How can one protein surface satisfy a cluster of positive charges and also cover the exposed nonpolar groups beside it? That was the problem posed by a site on a TusA family sulfurtransferase from Halobacteria, where helices bearing arginine and lysine lay next to loops displaying valine, cysteine and tyrosine.

The target sequence: MTRVDVRGEVCPRPALIVRQRLSELEAGDELLVRGDYPPAERNLSRMCRKRGFAVEKTDGGTAGDDFELLVEVTEGAEIPEA

The starting binder, an antibody Fv: VH: QVQLQESGPGLVKPSETLSLTCTVSGFSIADYYLHWVRQAPGKGLEWLGVIDDGGLTDYNTPFTSRLTISVDTSKNQFSLKLSSVTAADTAVYYCARFDESAFGHWGQGTLVTVSS VL: EIVLTQSPDFQSVTPKEKVTITCRASQSVRKYLHWYQQKPDQSPKLLIKHASTLHSGIPSRFSGSGSGTDFTLTINSLEAEDAATYYCQQSYSNFATFGQGTKLEIK

Backbone model:
């Protein structure tokens, strides 16, 4: 499982970092995203779902405004360019 | 040399659609969130909405039914349409780019007057 | 919805004086609060980002402080060219909300 940490990053960098990591993955792969900027959670979820990825917010011990998203590359997902 | 420049008609009739274009240069549209902000004469700044390179938008709540923001990456442009305008929509319209979640680069602004 | 309330709305100031402008958020925005200067017929100009970080090219007489709900912009020795309207802006929720503005004029 690929993990990416975007804590401390603000728009647009969380999306750029996640987009680059998704470009390296194949169908069936998962990406676990950890962040701490609330607008990034919403934007990342929407960006990924629009491209066909499955997105789930997880409860992996996050505190305060921290978030964790599990992103799955589905067979129909539109893989972004790096 | 990051540049943003607004363009479009300066006069729009009530009930019609206000349409503006922002042309950008010096950066890749794909790497930034692009915004529209307006300012009525003598008033403060009002955020309208944002678009990313994939066409995902987010609009300020009062405008969700009237506002459309779109992007044309092949032309380095993004645009704004605001339908059913009234005199309350008379303002200077700015396009702007987020830099670390703050507006580090702005266009020069274009005044749009809504009048019969 | 987060509301930003600035104080004062207007201030007439003497050159070389220290000026403070406040911005109060209706709920915590942590450090995600930014300050802009706007002169008549000009676009806003970013001064301070993330509460206290001076933007590139901005004179050191400008400084920002605060976190959570209470923020201050300080101009340590006012220059004539600092006559302008100043806005705070938060990026913690809804991407952007602006304060109502504070207009500074020179006496």
């Amino acid at each position: 499982m690929t993990r990416v940490d975007v804590r401390g990053e603000v728009c647009p960098r969380p999306a750029l970092i996640v987009r680059q990591r998704l470009s390296e993955l194949e169908a069936g792969d998962e990406l676990l995203v950890r962040g701490d900027y609330p607008p990034a959670e919403r934007n990342l979820s929407r960006m990924c779902r629009k491209r066909g990825f499955a997105v789930e917010k997880t409860d992996g011990g996050t505190a305060g405004d921290d978030f964790e998203l599990l992103v799955e590359v589905t067979e129909g997902a539109e893989i972004p360019e790096a | 040399q990051v540049q943003l420049q607004e363009s479009g008609p300066g006069l729009v009739k009530p009930s019609e659609t206000l349409s503006l274009t922002c042309t950008v240069s010096g950066f890749s549209i794909a790497d930034y969130y692009l915004h529209w902000v307006r300012q009525a004469p003598g008033k403060g700044l009002e955020w309208l909405g944002v678009i990313d390179d994939g066409g995902l938008t987010d609009y300020n709540t009062p405008f969700t039914s009237r506002l459309t923001i779109s992007v044309d990456t092949s032309k380095n442009q993004f645009s704004l349409k605001l339908s059913s305008v009234t005199a309350a929509d008379t303002a200077v319209y700015y396009c702007a780019r987020f830099d670390e979640s703050a507006f580090g680069h702005w266009g020069q602004g274009t005044l749009v007057t809504v009048s019969s | 919805e987060i509301v930003l309330t600035q104080s004062p709305d207007f201030q007439s100031v003497t050159p070389k004086e220290k000026v403070t402008i406040t911005c109060r958020a209706s709920q915590s925005v942590r450090k995600y609060l930014h300050w802009y200067q706007q002169k008549p017929d000009q676009s806003p100009k970013l001064l301070i980002k993330h509460a206290s970080t001076l933007h590139s090219g901005i004179p050191s007489r400008f400084s920002g402080s605060g976190s959570g709900t209470d923020f201050t912009l300080t101009i340590n020795s006012l220059e004539a060219e600092d006559a302008a309207t100043y806005y705070c802006q938060q990026s913690y929720s809804n991407f952007a909300t602006f304060g109502q503005g504070t207009k500074l004029e020179i006496k």

Every statement about binding here rested on computed assessments of predicted structures, with nothing measured. Binder residues are marked heavy or light, and unmarked residues belong to the target. Numbering runs sequentially along each chain and follows no antibody convention.

At the start, heavy D31 and heavy D53 formed salt bridges with R19, while heavy D58 paired with R42 and R46. Heavy S101 lay against the loop holding V10 and C11, and the light chain covered Y37, P38 and D65. Each design was made from the best one so far, called the reference, and compared with it.

Design 1 combined heavy D31I, heavy G55D and heavy S101A, one edit in each heavy-chain CDR. The modelled interaction became much stronger, and this design became the reference. Heavy I31 still rested against L16 but gave up the salt bridge to R19, while heavy D55 only grazed K50, as the glycine had. Heavy A101 lost the serine's hydrogen bonds to C11 and Y37, yet kept its contact with V10 and its backbone pairing with C11. Elsewhere, heavy D52 gained a salt bridge to R46 and light N94 met P39. A methyl group may have suited the nonpolar surroundings of V10, but no single edit could be credited.

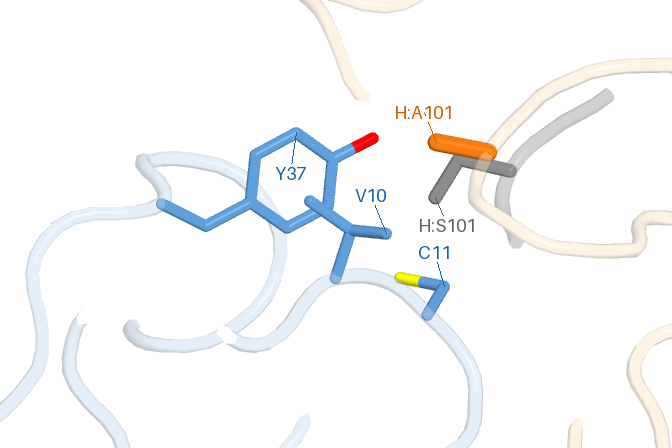
Heavy S101A beside V10, C11 and Y37, with the old side chain in gray, the new one in orange and target residues in blue. Throughout, dashed lines are the polar contacts of just the one model drawn; the text goes by what most predictions agree on, which may be fewer bonds.

Design 2 made the single edit heavy E100S in CDR-H3, and the predicted interaction weakened. Both side chains only skimmed V10 and C11, with the serine also near P12. Heavy D53 gained a salt bridge to R51, while the links from heavy D52 to R46 and light N94 to P39 disappeared. The local contacts did not explain the loss, so the effect may have been indirect.

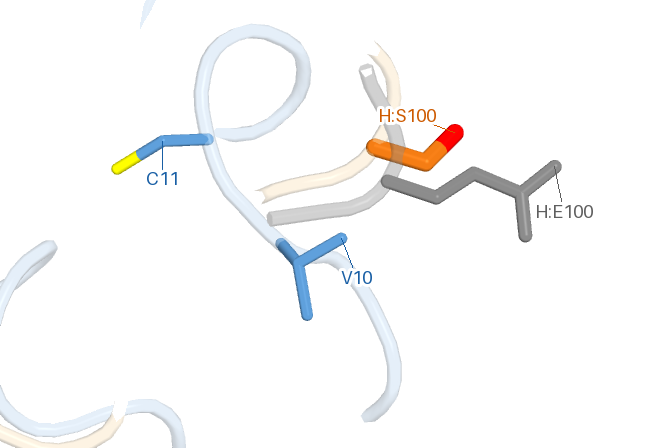
Heavy E100S shown with V10 and C11.

Design 3 paired heavy A30R in CDR-H1 with heavy D55G in CDR-H2, giving a weaker modelled interaction. Where the alanine had scarcely reached R19, heavy R30 made a backbone hydrogen bond to it but also brought a second positive charge close. Heavy G55 remained at the margin of K50, and heavy D52 lost its bridge to R46. Adding a base and removing an acid plausibly both worked against so positive a surface, though their effects were not separated.

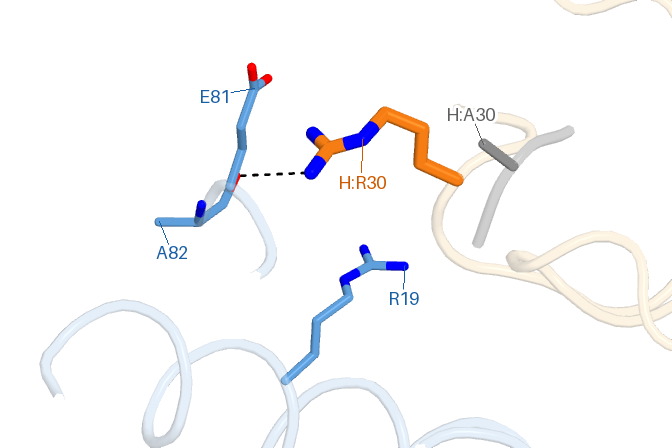
Heavy A30R with R19, E81 and A82 of the target.

In design 4, heavy A101G weakened the computed interaction. Without its methyl group, the residue no longer sat against V10, and its backbone hydrogen bond with C11 went too. A new salt bridge from heavy D55 to K50 did not compensate. Glycine offers less surface and more backbone freedom, so a small side chain here probably helped to seat CDR-H3.

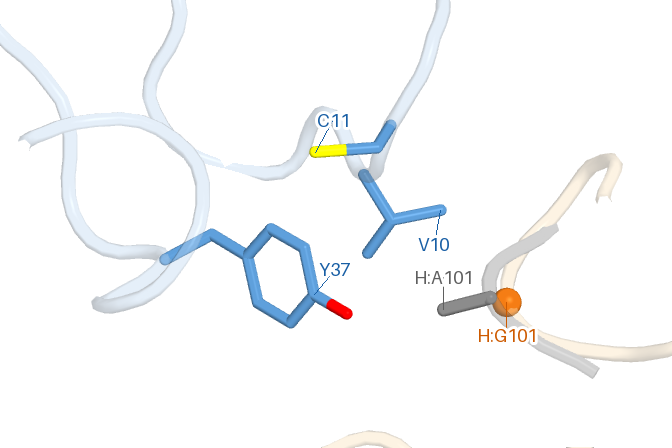
Heavy A101G alongside V10, C11 and Y37.

Design 5 introduced heavy I31D and light A96P. The interaction grew stronger in the model, and both edits were carried into the new reference. The restored heavy D31 recovered its salt bridge with R19 while still touching L16. Heavy A101 now also met Y37, although heavy D52 lost its bridge to R46. Neither alanine nor proline at light position 96 made a lasting target contact, so any contribution from proline was presumably through the shape of CDR-L3. Either edit could have supplied the gain.

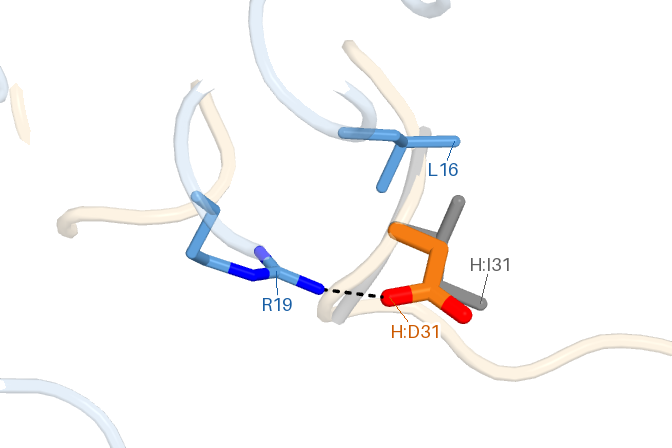
Heavy I31D next to L16 and R19.

Design 6 carried heavy D53N and heavy D58A, both in CDR-H2, and its predicted interaction was far weaker. Heavy N53 could not maintain the salt bridge to R19, and heavy A58 gave up those to R42 and R46. Light N94 also lost its hold on P39 and N43. Asparagine is about the size of aspartate but uncharged, and alanine lacks both reach and charge. The basic helices seemed to need carboxylates, though this pair did not reveal which mattered more.

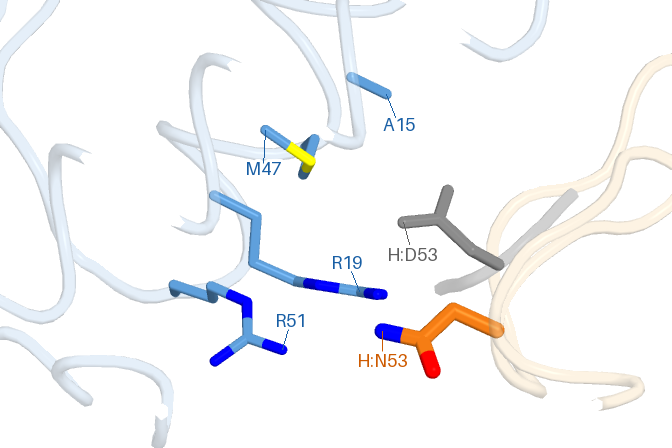
Heavy D53N among A15, R19, M47 and R51.

With heavy D52F, design 7 strengthened the modelled interaction and took over as the reference. In the previous reference, this CDR-H2 aspartate had no consistent partner, whereas the phenylalanine ring lay against N43. Next door, heavy D53 left R19, settled against M47 and engaged K50 through a salt bridge and a backbone hydrogen bond, while heavy G54 lost its own bond to K50. An unpaired carboxylate is costly to remove from water, so exchanging it for a ring that made contact probably helped, even close to a basic patch.

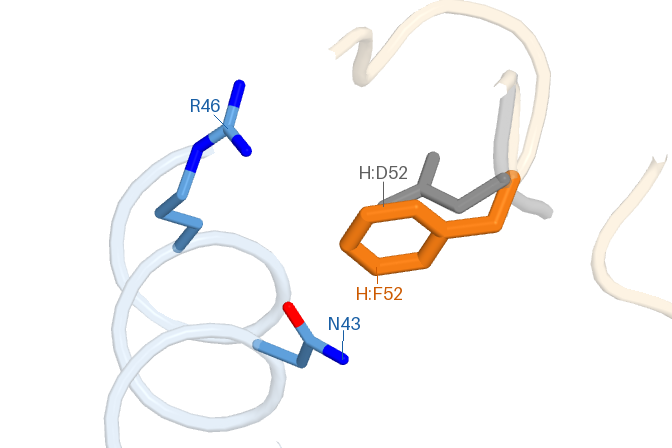
Heavy D52F with N43 and R46.

Design 8, light Y32M in CDR-L1, left the predicted interaction about the same and was not retained. Methionine covered V10 and Y37 as tyrosine had. Heavy D53 regained R19, while a few contacts faded, including that of heavy A101 with Y37. A long nonpolar side chain apparently could stand in for the ring.

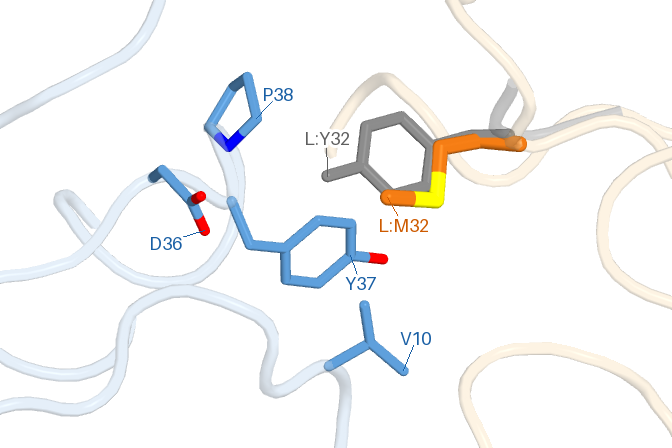
Light Y32M beside V10, D36, Y37 and P38.

Design 9 brought together heavy D53K, light R30Y and light Y92H. The computed interaction weakened sharply, and the binder shifted on the target. Heavy K53 left M47, K50 and R51 for a salt bridge with E9, close to the like charge of R13. Light Y30 lost the arginine's links to D36 and D65 and leaned on R42. Light H92 exchanged P38 and D65 for P39, R42 and N43, and CDR-H1 lost its contacts with L16 and R19. Disrupting charge pairing on both chains at once probably undermined the original orientation.

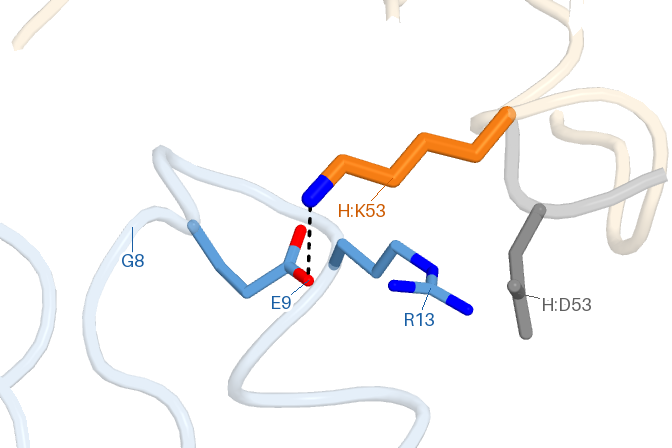
Heavy D53K near G8, E9 and R13, with the old binder superimposed on the new pose.

Heavy Y33L and heavy L56M made up design 10, which showed no appreciable change in modelled strength, so the reference stood. Heavy L33 still covered C11 and P12 but lost the tyrosine's contact and hydrogen bond with N43. Heavy M56 kept the leucine's contacts with R46, M47 and K50 and added N43. Heavy D53 regained R19, while heavy E100 lost its backbone bond to C11. The gains and losses may have balanced.

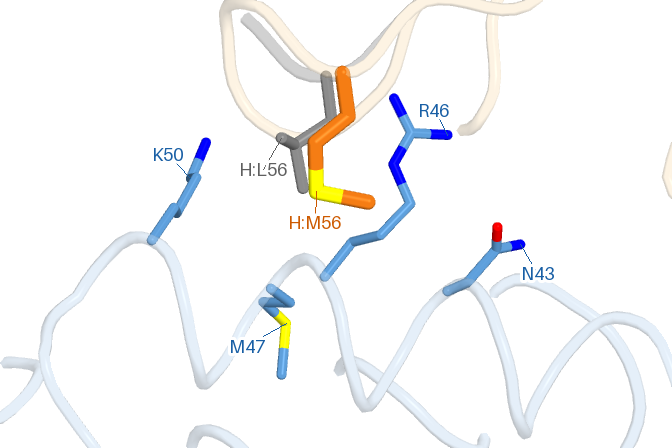
Heavy L56M with N43, R46, M47 and K50.

Design 11 contained heavy Y32W, heavy Y33W and light H50Q. The predicted interaction stayed roughly level, and none was kept. In CDR-H1, heavy W32 remained on P12, while heavy W33 extended its coverage to A15 but no longer hydrogen-bonded to N43. In CDR-L2, light Q50 largely lost the histidine's contact with V10. There seemed to be room for larger rings around P12, although in this combination they brought no net benefit.

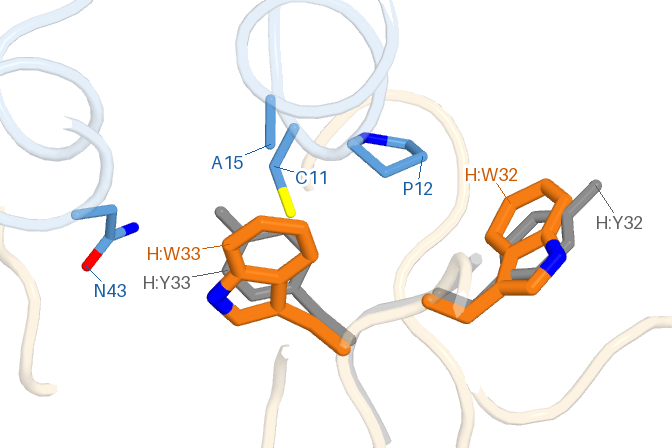
Heavy Y33W and heavy Y32W beside C11, P12, A15 and N43.

Design 12 combined heavy F52H, heavy D55E and light Y32V, and the interaction came out weaker in the model. Heavy H52 still met N43, and heavy E55 preserved the salt bridge to K50 while also lying along that lysine. Light V32 touched Y37 but no longer reached V10, and heavy A101 lost Y37. Valine may have been too short to span what tyrosine and methionine both covered, although the more polar ring at heavy position 52 could also have contributed.

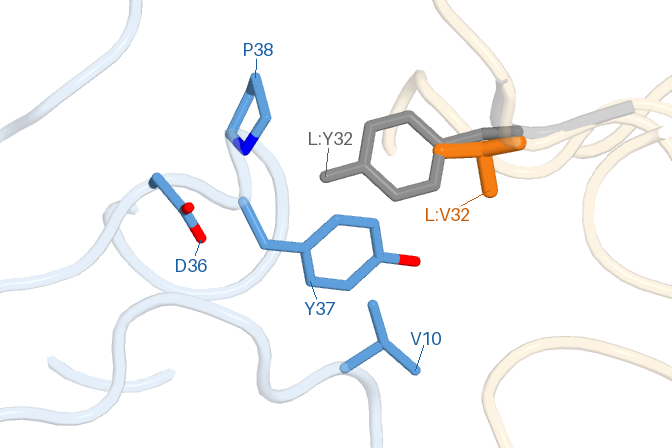
Light Y32V shown with V10, D36, Y37 and P38.

In design 13, heavy Y33I, light S91W and light N94L produced a much weaker modelled interaction. Heavy I33 retained C11 and P12 but let go of N43. In CDR-L3, light W91 kept its backbone bond to Y37 and added contact with P39, while light L94 lay against R42, having lost the asparagine's hydrogen bonds to N43 and the P39 backbone. Leucine and tryptophan at heavy position 33 had already given up the N43 hydrogen bond without net cost. Suspicion therefore fell on the light edits, or on depriving N43 of both partners together.

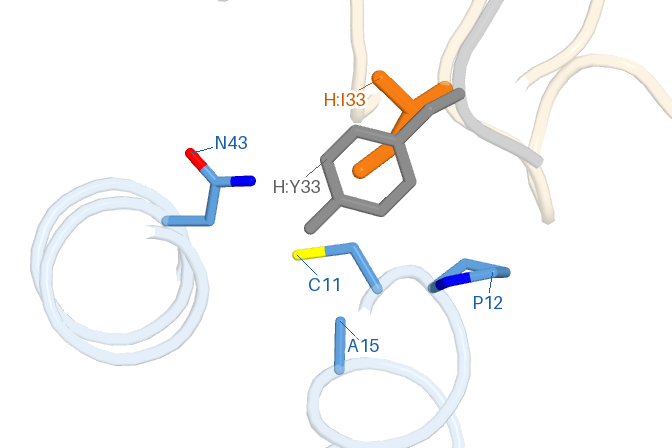
Heavy Y33I with C11, P12, A15 and N43.

Design 14 tested heavy D31L, heavy F52Y and heavy D55E. Predicted strength was essentially unchanged, and the reference stayed. Heavy L31 touched L16 but could not pair with R19, and heavy A30 lost its bond to that arginine too. Heavy Y52 added hydrogen bonds to N43 and R46, while heavy E55 held on to K50. The new bonds in CDR-H2 may have offset the losses in CDR-H1.

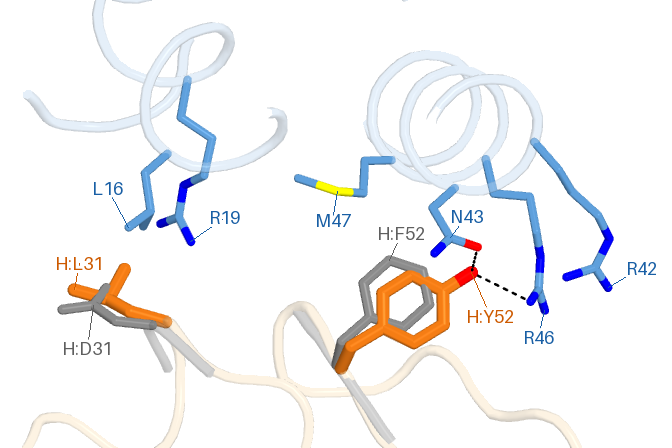
Heavy D31L and heavy F52Y with L16, R19, R42, N43, R46 and M47.

Design 15 shortened one acid through heavy E100D, with no clear effect on the computed interaction, and was set aside. The backbone pairing with C11 survived and a salt bridge to R13 appeared, while light Y32 lost contact with V10. Taken with the earlier serine, this suggested that an acid suited the position at either length, and that an extra salt bridge need not add strength.

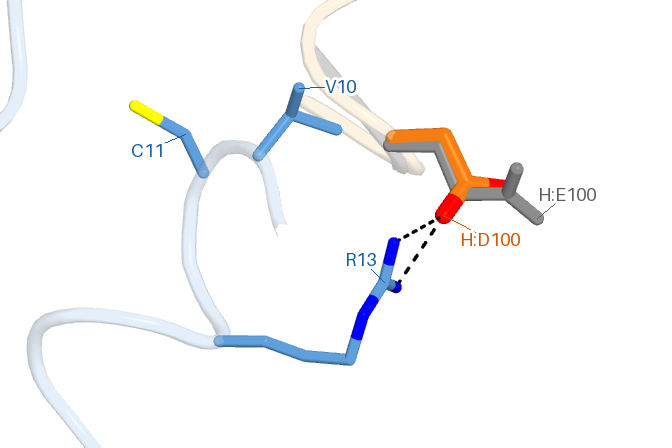
Heavy E100D near V10, C11 and R13.

Design 16 made the edits heavy T57A, heavy A101S and light S93T. It about matched the reference in modelled strength and did not replace it. Heavy A57 still bonded to R46 through its backbone, and light T93, like the serine, hardly met P39. Heavy S101 kept the alanine's contacts and restored hydrogen bonds to C11 and Y37, which perhaps only repaid the cost of taking a hydroxyl out of water.

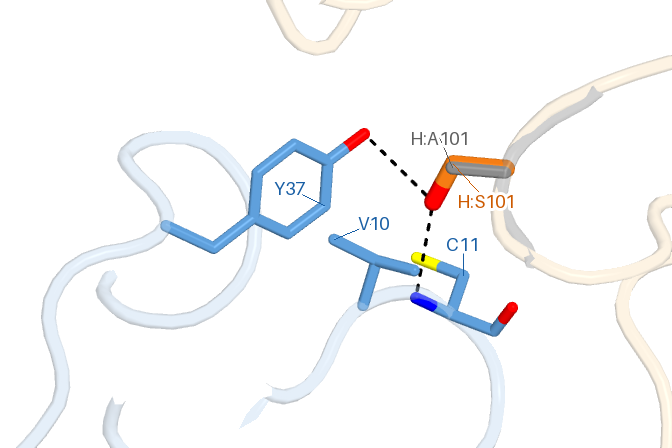
Heavy A101S beside V10, C11 and Y37.

Heavy D53G, heavy L56I and heavy E100D formed design 17. The predicted interaction held roughly steady, so the edits were dropped. Heavy G53 lost the salt bridges to K50 and R51 but bonded to R51 through its backbone, and heavy D55 moved its bridge from K50 to R51. Heavy I56 kept R46 and M47 but not K50, and heavy D100 again paired with R13. The acid at heavy position 53 thus seemed dispensable here, possibly because a neighbouring acid covered for it.

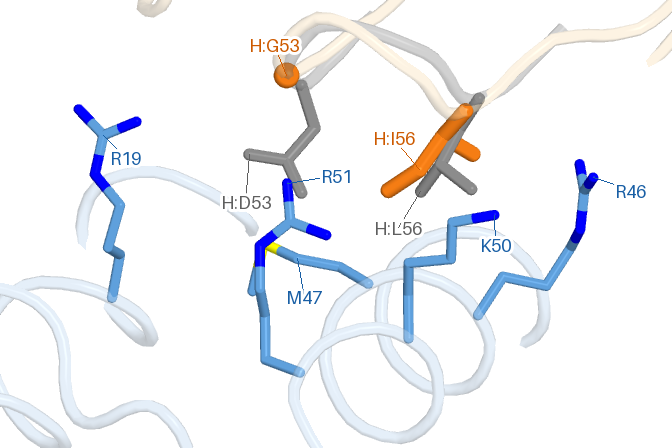
Heavy L56I and heavy D53G among R19, R46, M47, K50 and R51.

Design 18 joined heavy A30D to heavy A101S, and the modelled interaction was neither clearly stronger nor weaker. Heavy D30 made the same backbone hydrogen bond to R19 as alanine, without forming a salt bridge, although heavy D53 gained one there. Heavy S101 again added bonds to C11 and Y37. Serine and alanine looked similarly acceptable at heavy position 101, a reason for caution in attributing the gain of design 1 to that exchange.

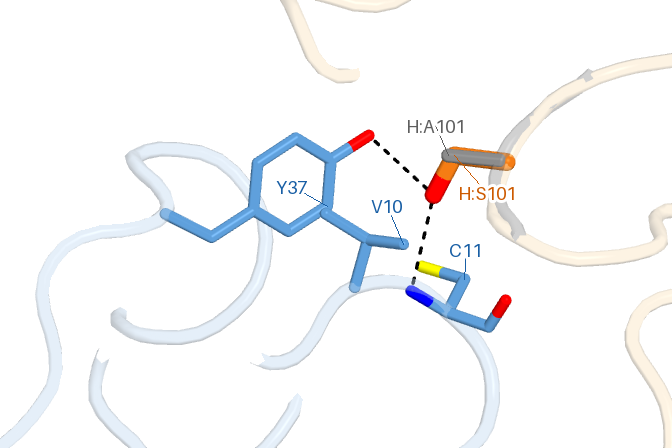
Heavy A101S with the target's V10, C11 and Y37.

The best overall was design 7, whose predicted interaction was far stronger than that of the starting antibody and whose interface was modelled with confidence. It carried heavy D52F, heavy G55D, heavy S101A and light A96P.

Its sequence: VH: QVQLQESGPGLVKPSETLSLTCTVSGFSIADYYLHWVRQAPGKGLEWLGVIFDGDLTDYNTPFTSRLTISVDTSKNQFSLKLSSVTAADTAVYYCARFDEAAFGHWGQGTLVTVSS VL: EIVLTQSPDFQSVTPKEKVTITCRASQSVRKYLHWYQQKPDQSPKLLIKHASTLHSGIPSRFSGSGSGTDFTLTINSLEAEDAATYYCQQSYSNFPTFGQGTKLEIK

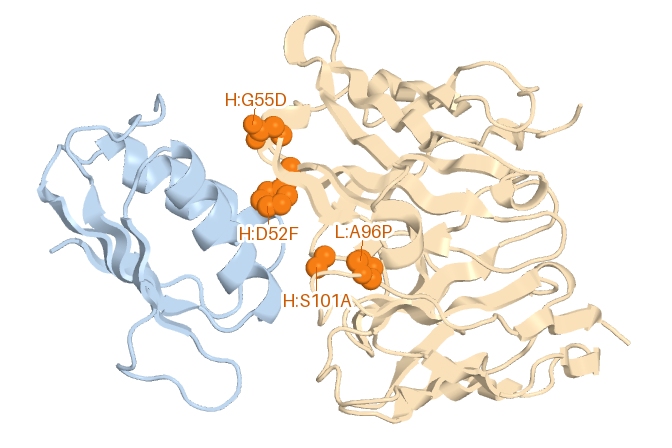
The whole final complex, with the target in pale blue, the binder in pale orange and side chains that differ from the start as orange spheres.

Against the basic helices, the predictions favored acids with definite partners: heavy D31 for R19, heavy D53 and heavy D55 around K50 and R51, and heavy D58 for R42 and R46. Heavy D31 and heavy D53 could each be replaced in some combinations. Among the acids, the models preferred a phenylalanine or tyrosine ring at heavy position 52 against N43, and accepted several nonpolar side chains at heavy position 56 over M47.

Around V10, C11 and P12, the favored pattern was bulky side chains at heavy positions 32 and 33, an acid at heavy position 100, and alanine or serine at heavy position 101, with the CDR-H3 backbone paired to C11. On the light chain, it was a side chain at light position 32 long enough to span V10 and Y37, light R30 and light Y92 facing D65, and light N94 bonding to P39 and N43.

The predictions argued against glycine at heavy position 101 and serine at heavy position 100. On the less certain evidence of combined edits, they also disfavored placing positive charges opposite the basic helices, removing the heavy D53 and heavy D58 carboxylates together, and stripping D65 or N43 of their polar partners.